Biochemist: Which surface of the target, a Toprim domain protein from Alicyclobacillus, does this 63-residue minibinder cover?

The target sequence is: MRTPATSRKVIIVEGKTDRSRILKVLREEVEVVCTKGTLSYEQVENEIVPLQQDEVYILVDADSAGNRLRKQLKRELPNAVDLYTRKSYREVARTPLEHLAKILSDAHFAIDESLLQTGPWKGEHIAR

The starting binder is: MTEEEREREADVLYARVDALGERTSEEAVYAREIQIQGMQDDDSVSIAELEAAVDEFEREVNQ

A model of the two together, with the target as the first chain:
Amino acid sequence: MRTPATSRKVIIVEGKTDRSRILKVLREEVEVVCTKGTLSYEQVENEIVPLQQDEVYILVDADSAGNRLRKQLKRELPNAVDLYTRKSYREVARTPLEHLAKILSDAHFAIDESLLQTGPWKGEHIAR
Amino acid sequence: MTEEEREREADVLYARVDALGERTSEEAVYAREIQIQGMQDDDSVSIAELEAAVDEFEREVNQ
Repeated sequence: MRTPATSRKVIIVEGKTDRSRILKVLREEVEVVCTKGTLSYEQVENEIVPLQQDEVYILVDADSAGNRLRKQLKRELPNAVDLYTRKSYREVARTPLEHLAKILSDAHFAIDESLLQTGPWKGEHIAR
Repeated sequence: MTEEEREREADVLYARVDALGERTSEEAVYAREIQIQGMQDDDSVSIAELEAAVDEFEREVNQ
């Protein structure tokens, strides 16, 4: 099965600090949408449902609130791809840039390659 | 089991994974934890199955 690799990519995060951190790592144009906590009915209708035609990735905090949000999002976006950070960092905003780079690189985003050559990854990068 | 109980039980398992990570590579810990988080999100996967995955990781680390 092939999905359109060139469709618009969207990453959903919880807040603006998460968005800011992700944007430091990304080296391609990606729409990063913030939910800002619990989704209201209006947010689902106006902001989430329109994403059903996009290539959506969910990257939320590794805690119970994040888990509930992910499930809520997946009900509306069943084809969305789940991205996970390590539980020890809990928050996307507190996850080291090197780890975020690995997560996003494994999901085939263009990232700052220098981040894969420092810290725990020792320059590992998955070629396409 | 309730969602809260499942999360509490899973948190114990993540603590085990983190501790095992002290004795292996960051890449190994990362890969295993991501697997376990995906399993936790699958409602058809039991806590016993999560624990088995952690037990398997422990055997790998101890070899």

Structural biologist: Two binder helices lie across a patch of helices and loops rich in lysine and arginine. Every structure and outcome here is a model's prediction, not a laboratory measurement.

Biochemist: Does changing the binder's glutamate 3 to glycine leave affinity intact?

Structural biologist: No, predicted affinity drops sharply. Glu3, in the first helix, forms a salt bridge with target Lys71, and the variant cannot be placed confidently. Glycine removes the side chain and may also loosen the helix. The starting design stays our baseline, the best so far, on which each variant is built.

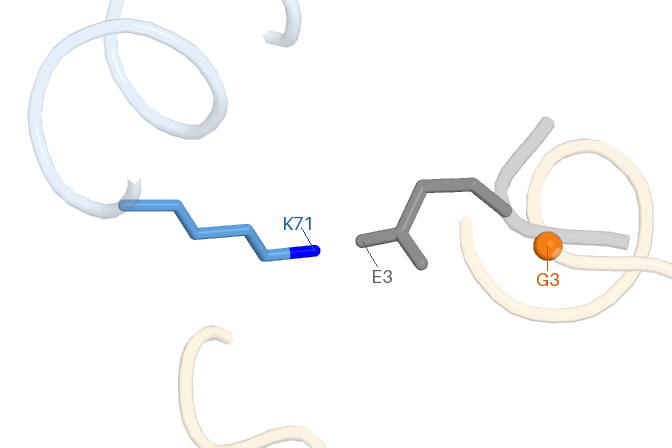
Glutamate 3 to glycine beside target Lys71, with the old side chain gray, the new residue orange and the target blue. Dashes in these pictures mark polar contacts in a single prediction; the description keeps to bonds found in a majority of the models.

Biochemist: Up, down or flat: binding after glutamate 26 to aspartate?

Structural biologist: Down, in the prediction. Glu26, in the second helix, pairs with target Arg86 and rests against Pro120. Aspartate keeps the charge but leaves the binding arrangement uncertain, perhaps because it suits helices less well.

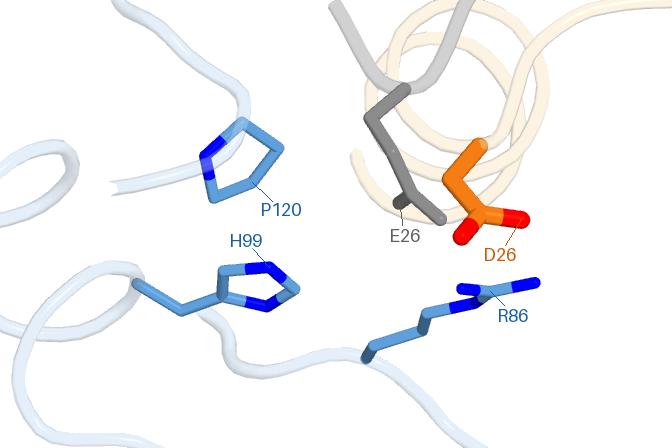
Glutamate 26 to aspartate, with target Arg86, His99 and Pro120.

Biochemist: Would you expect glutamine 37 to serine to help engagement?

Structural biologist: No, it should hinder it greatly. Gln37, in the second helix, lies against target Tyr84 and Lys87 and hydrogen-bonds to the Thr85 backbone. Serine is probably too short to do this, though no reliable complex emerges to inspect.

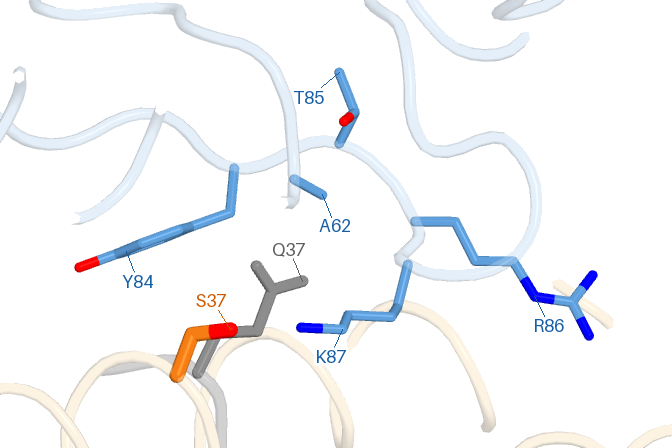
Glutamine 37 to serine, with target Tyr84, Thr85 and Lys87.

Biochemist: Judge glutamate 33 to lysine: does binding drop?

Structural biologist: Yes, predicted binding drops steeply. Glu33, mid-way along the second helix, nestles against target Arg86 and Lys87, salt-bridging the arginine and hydrogen-bonding to the lysine's backbone. The variant has no dependable placement; a positive charge there is plausibly repelled.

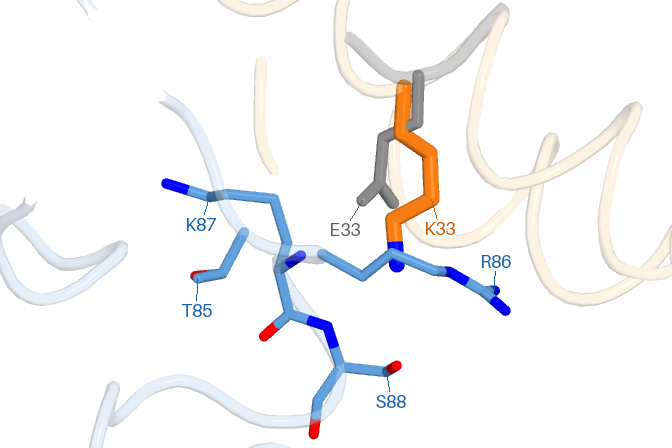
Glutamate 33 to lysine, overlaid on the baseline pose, with target Arg86 and Lys87.

Biochemist: Does affinity survive glutamate 7 to arginine?

Structural biologist: No, computed affinity falls. Glu7, in the first helix, touches target Ser64 and hydrogen-bonds to Asn67. Arginine may be too long or too positive for these small polar neighbours, but its placement is uncertain.

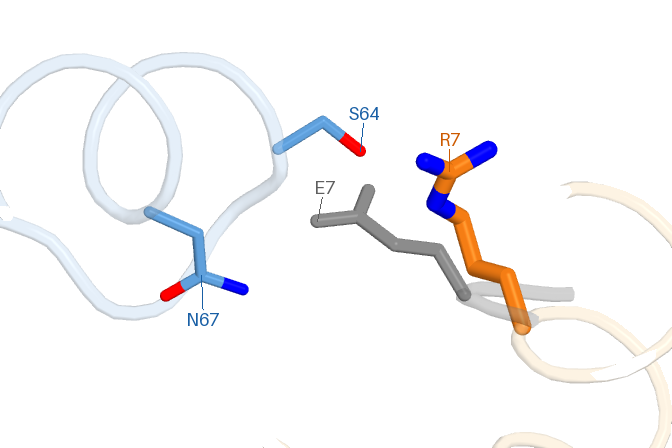
Glutamate 7 to arginine, with target Ser64 and Asn67.

Biochemist: Up, down or flat after aspartate 41 to glutamine?

Structural biologist: Predicted binding goes up, making this the baseline. Asp41, late in the second helix, pairs with target Arg70 and hydrogen-bonds to Tyr84, but sits near the target's negative Asp82. Gln41 instead hydrogen-bonds to the target's Asn67 backbone and lies along Arg70 and Lys71. Longer reach and relief from repulsion may outweigh the lost salt bridge.

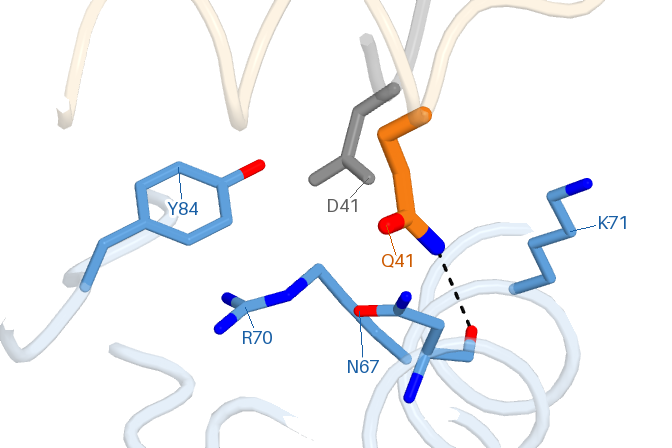
Aspartate 41 to glutamine, with target Asn67, Arg70, Lys71 and Tyr84.

Biochemist: Should isoleucine 34 to alanine help?

Structural biologist: Yes, it is expected to help, and it joins the baseline. Ile34, in the second helix, presses on target Tyr84, whereas alanine only grazes it. Reduced contact doesn't explain the gain; possibly the smaller, helix-friendly residue lets its neighbours settle.

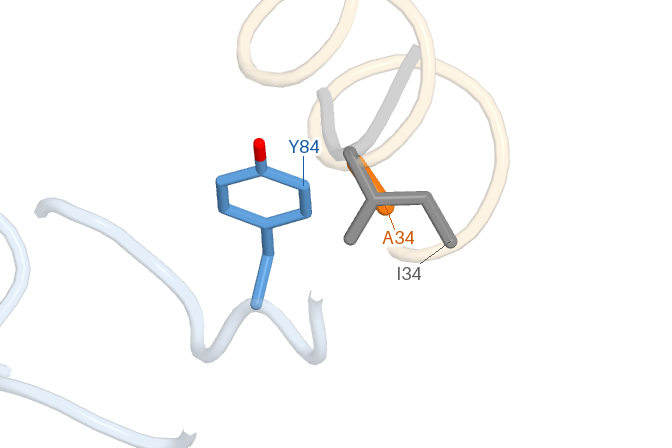
Isoleucine 34 to alanine, with target Tyr84.

Biochemist: Judge tyrosine 14 to lysine: does binding drop?

Structural biologist: Yes, heavily, in the model. Tyr14, in the first helix, leans on target Lys87, which the new lysine hardly reaches. Binder Asp11 gains a salt bridge to Lys87, and binder Glu7 a hydrogen bond to target Asn67. However, binder Glu33 and Gln37 lose their packing against Lys87, as does binder Val29 against target Arg86. The ring may hold Lys87 where other residues can meet it.

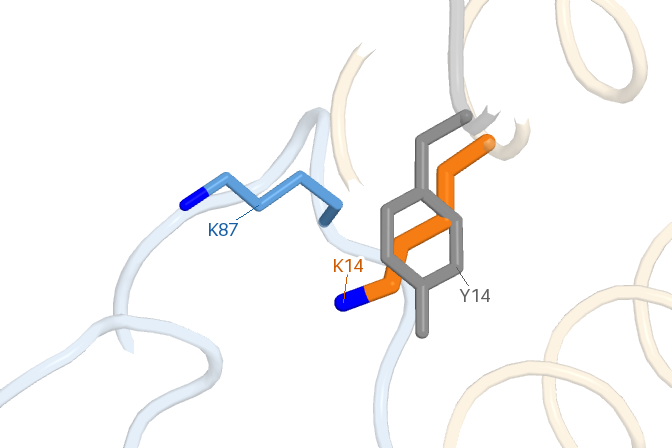
Tyrosine 14 to lysine, with target Lys87.

Biochemist: Does glutamine 37 to leucine leave affinity intact?

Structural biologist: No, modelled affinity drops. Leucine still contacts target Tyr84 and Lys87, and adds Ala62, but cannot hydrogen-bond to the Thr85 backbone. That suggests the amide matters beyond filling space.

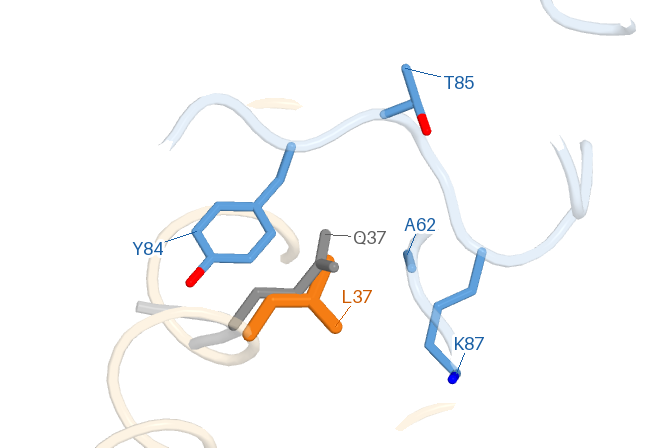
Glutamine 37 to leucine, with target Ala62, Tyr84, Thr85 and Lys87.

Biochemist: Which way does binding go with glutamate 27 to asparagine?

Structural biologist: It is predicted to stay about flat, so the baseline stands. Glu27, in the second helix, salt-bridges target Lys102 but lies near the like-charged Glu124. Asparagine hydrogen-bonds to Lys102 instead, while binder Tyr30 loses contact with target Trp121. Lost attraction and relieved repulsion may cancel.

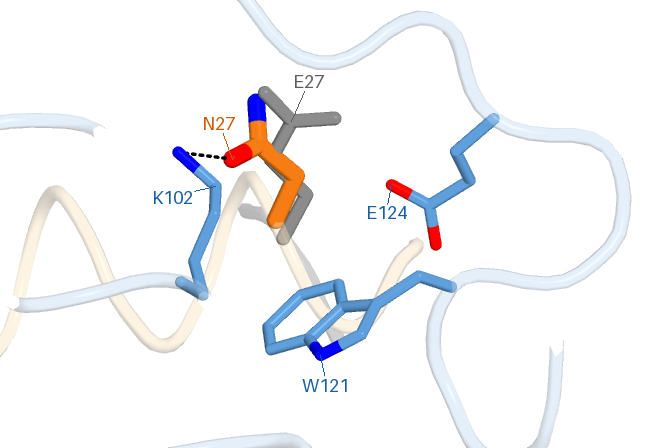
Glutamate 27 to asparagine, with target Lys102, Trp121 and Glu124.

Biochemist: Would you expect tyrosine 30 to histidine to help?

Structural biologist: No, predicted engagement seems unaffected, and tyrosine stays. From the second helix, it sits against target Lys102, Ile103 and Trp121. Histidine keeps Ile103 and Trp121, so a smaller ring apparently covers this hydrophobic spot adequately.

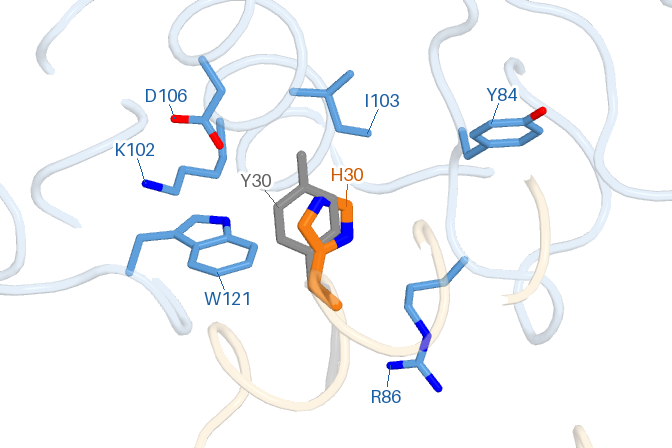
Tyrosine 30 to histidine, with target Lys102, Ile103 and Trp121.

Biochemist: Judge the tyrosine 14 to isoleucine variant: does binding fall?

Structural biologist: Yes, computed binding falls. Isoleucine still meets target Lys87, but binder Glu33 and Gln37 again lose their packing there. Binder Asp11 gains a salt bridge to Lys87, and Glu7 a hydrogen bond to target Ser64, without making up the difference. Hydrophobic contact alone seems not to replace the ring.

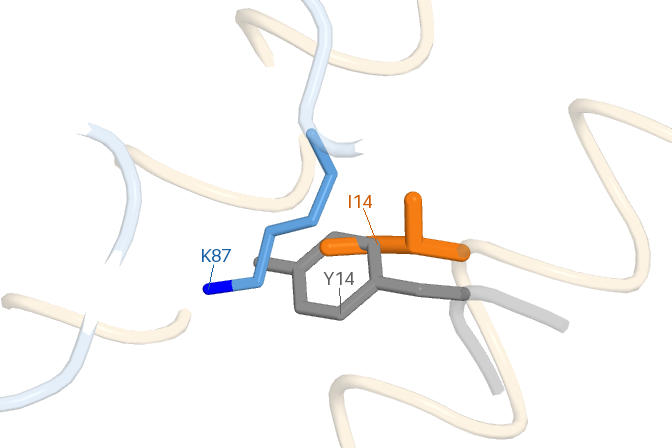
Tyrosine 14 to isoleucine, with target Lys87.

Biochemist: Is affinity unchanged by glutamate 3 to phenylalanine?

Structural biologist: No, predicted affinity actually rises, and this becomes the baseline. In the preceding baseline, Glu3 only brushes target Arg68 and Lys71; phenylalanine lies against both, plus Ser64 and Asn67. Binder Glu4 also gains a salt bridge to target Arg68, and binder Glu7 gains packing and a hydrogen bond with target Asn67. The ring probably exploits the hydrocarbon stems of the charged side chains.

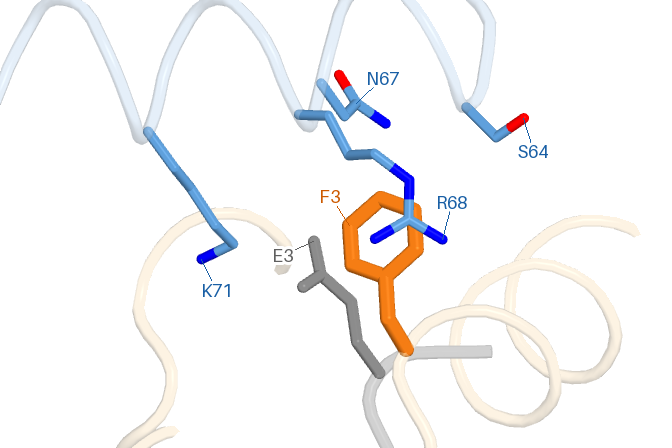
Glutamate 3 to phenylalanine, with target Ser64, Asn67, Arg68 and Lys71.

Biochemist: Up, down or flat after glutamate 26 to alanine?

Structural biologist: Roughly flat, by prediction, so the substitution isn't kept. Glu26 now touches target Pro120 and Trp121, without its earlier salt bridge. Alanine retains Trp121, and its backbone hydrogen-bonds to target Glu124. The charge appears dispensable in this baseline.

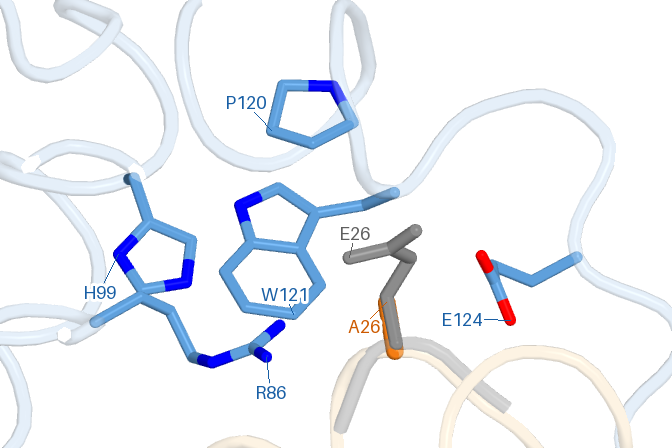
Glutamate 26 to alanine, with target Pro120, Trp121 and Glu124.

Biochemist: Would glutamine 41 to alanine help engagement?

Structural biologist: No, it is expected to hinder it. The binder's backbone hydrogen bond to target Lys71 survives, but the bond to the target's Asn67 backbone and the contact with Arg70 disappear. So glutamine probably contributes more than the mere absence of aspartate's charge.

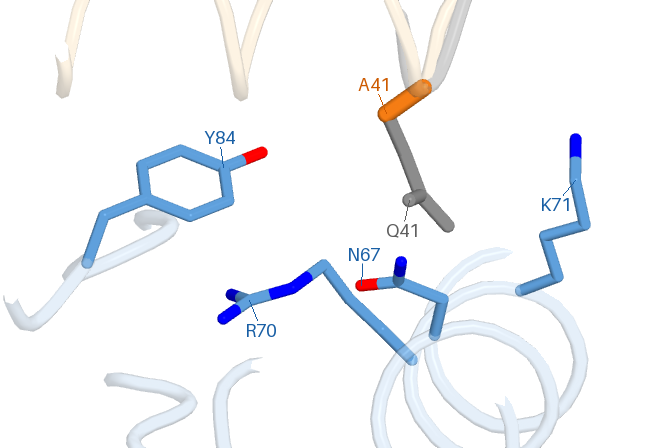
Glutamine 41 to alanine, with target Asn67, Arg70 and Lys71.

Biochemist: Judge glutamine 37 to tyrosine: does binding drop?

Structural biologist: Yes, predicted binding plunges, with no trustworthy docking. The bulky ring probably cannot fit where glutamine reaches past target Tyr84 and Lys87 to the Thr85 backbone.

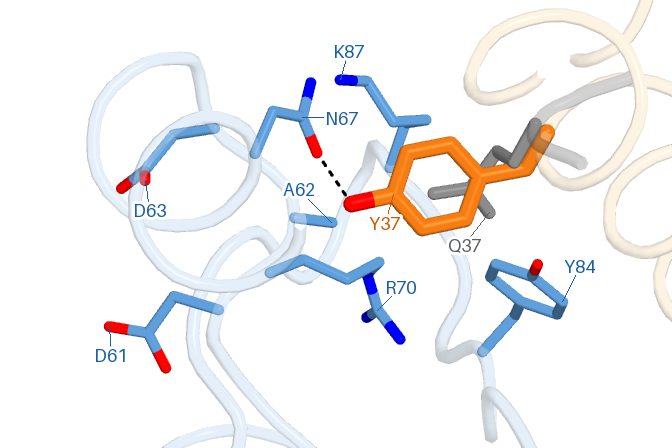
Glutamine 37 to tyrosine, with target Ala62, Tyr84 and Lys87.

Biochemist: Does glutamate 33 to tyrosine leave affinity intact?

Structural biologist: No, modelled affinity falls a long way, and the binder's position becomes uncertain. Tyrosine cannot reproduce the salt bridge with target Arg86 and may disrupt the hydrogen bond to the Lys87 backbone. Like the lysine variant, this suggests the site needs a carboxylate.

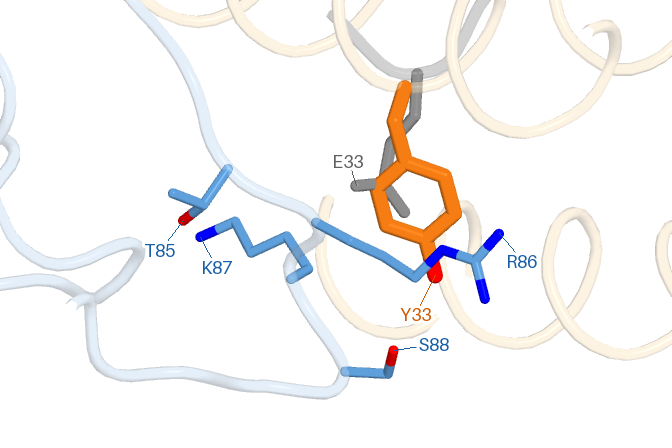
Glutamate 33 to tyrosine, with target Arg86 and Lys87.

Biochemist: Which design comes out best overall?

Structural biologist: The one combining aspartate 41 to glutamine, isoleucine 34 to alanine and glutamate 3 to phenylalanine. It is predicted to bind far better than the start, with a confidently modelled interface.

Its sequence is: MTFEEREREADVLYARVDALGERTSEEAVYAREAQIQGMQQDDSVSIAELEAAVDEFEREVNQ

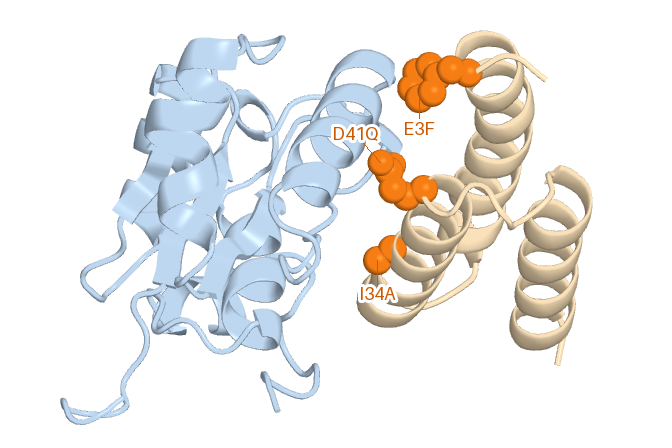
The final complex, with the target pale blue, the binder pale orange and the substituted Phe3, Ala34 and Gln41 side chains as orange spheres.

Biochemist: What does this target want from a binder?

Structural biologist: The predictions favor a core built around the target's Tyr84 to Lys87 stretch. On the binder, that means a carboxylate at 33, glutamine's amide at 37 and an aromatic ring at 14, with small alanine preferred over isoleucine at 34. Against the target's Ser64 to Lys71 helix, they favor phenylalanine at binder position 3, glutamate at 7 and glutamine at 41.

Binder positions 26, 27 and 30 are more forgiving, accepting alanine, asparagine and histidine respectively. The predictions disfavor glycine at 3, aspartate at 26, positive charges at 7, 14 or 33, and bulky rings at 33 or 37. They also discourage giving up the side chains that hydrogen-bond to the target's backbone.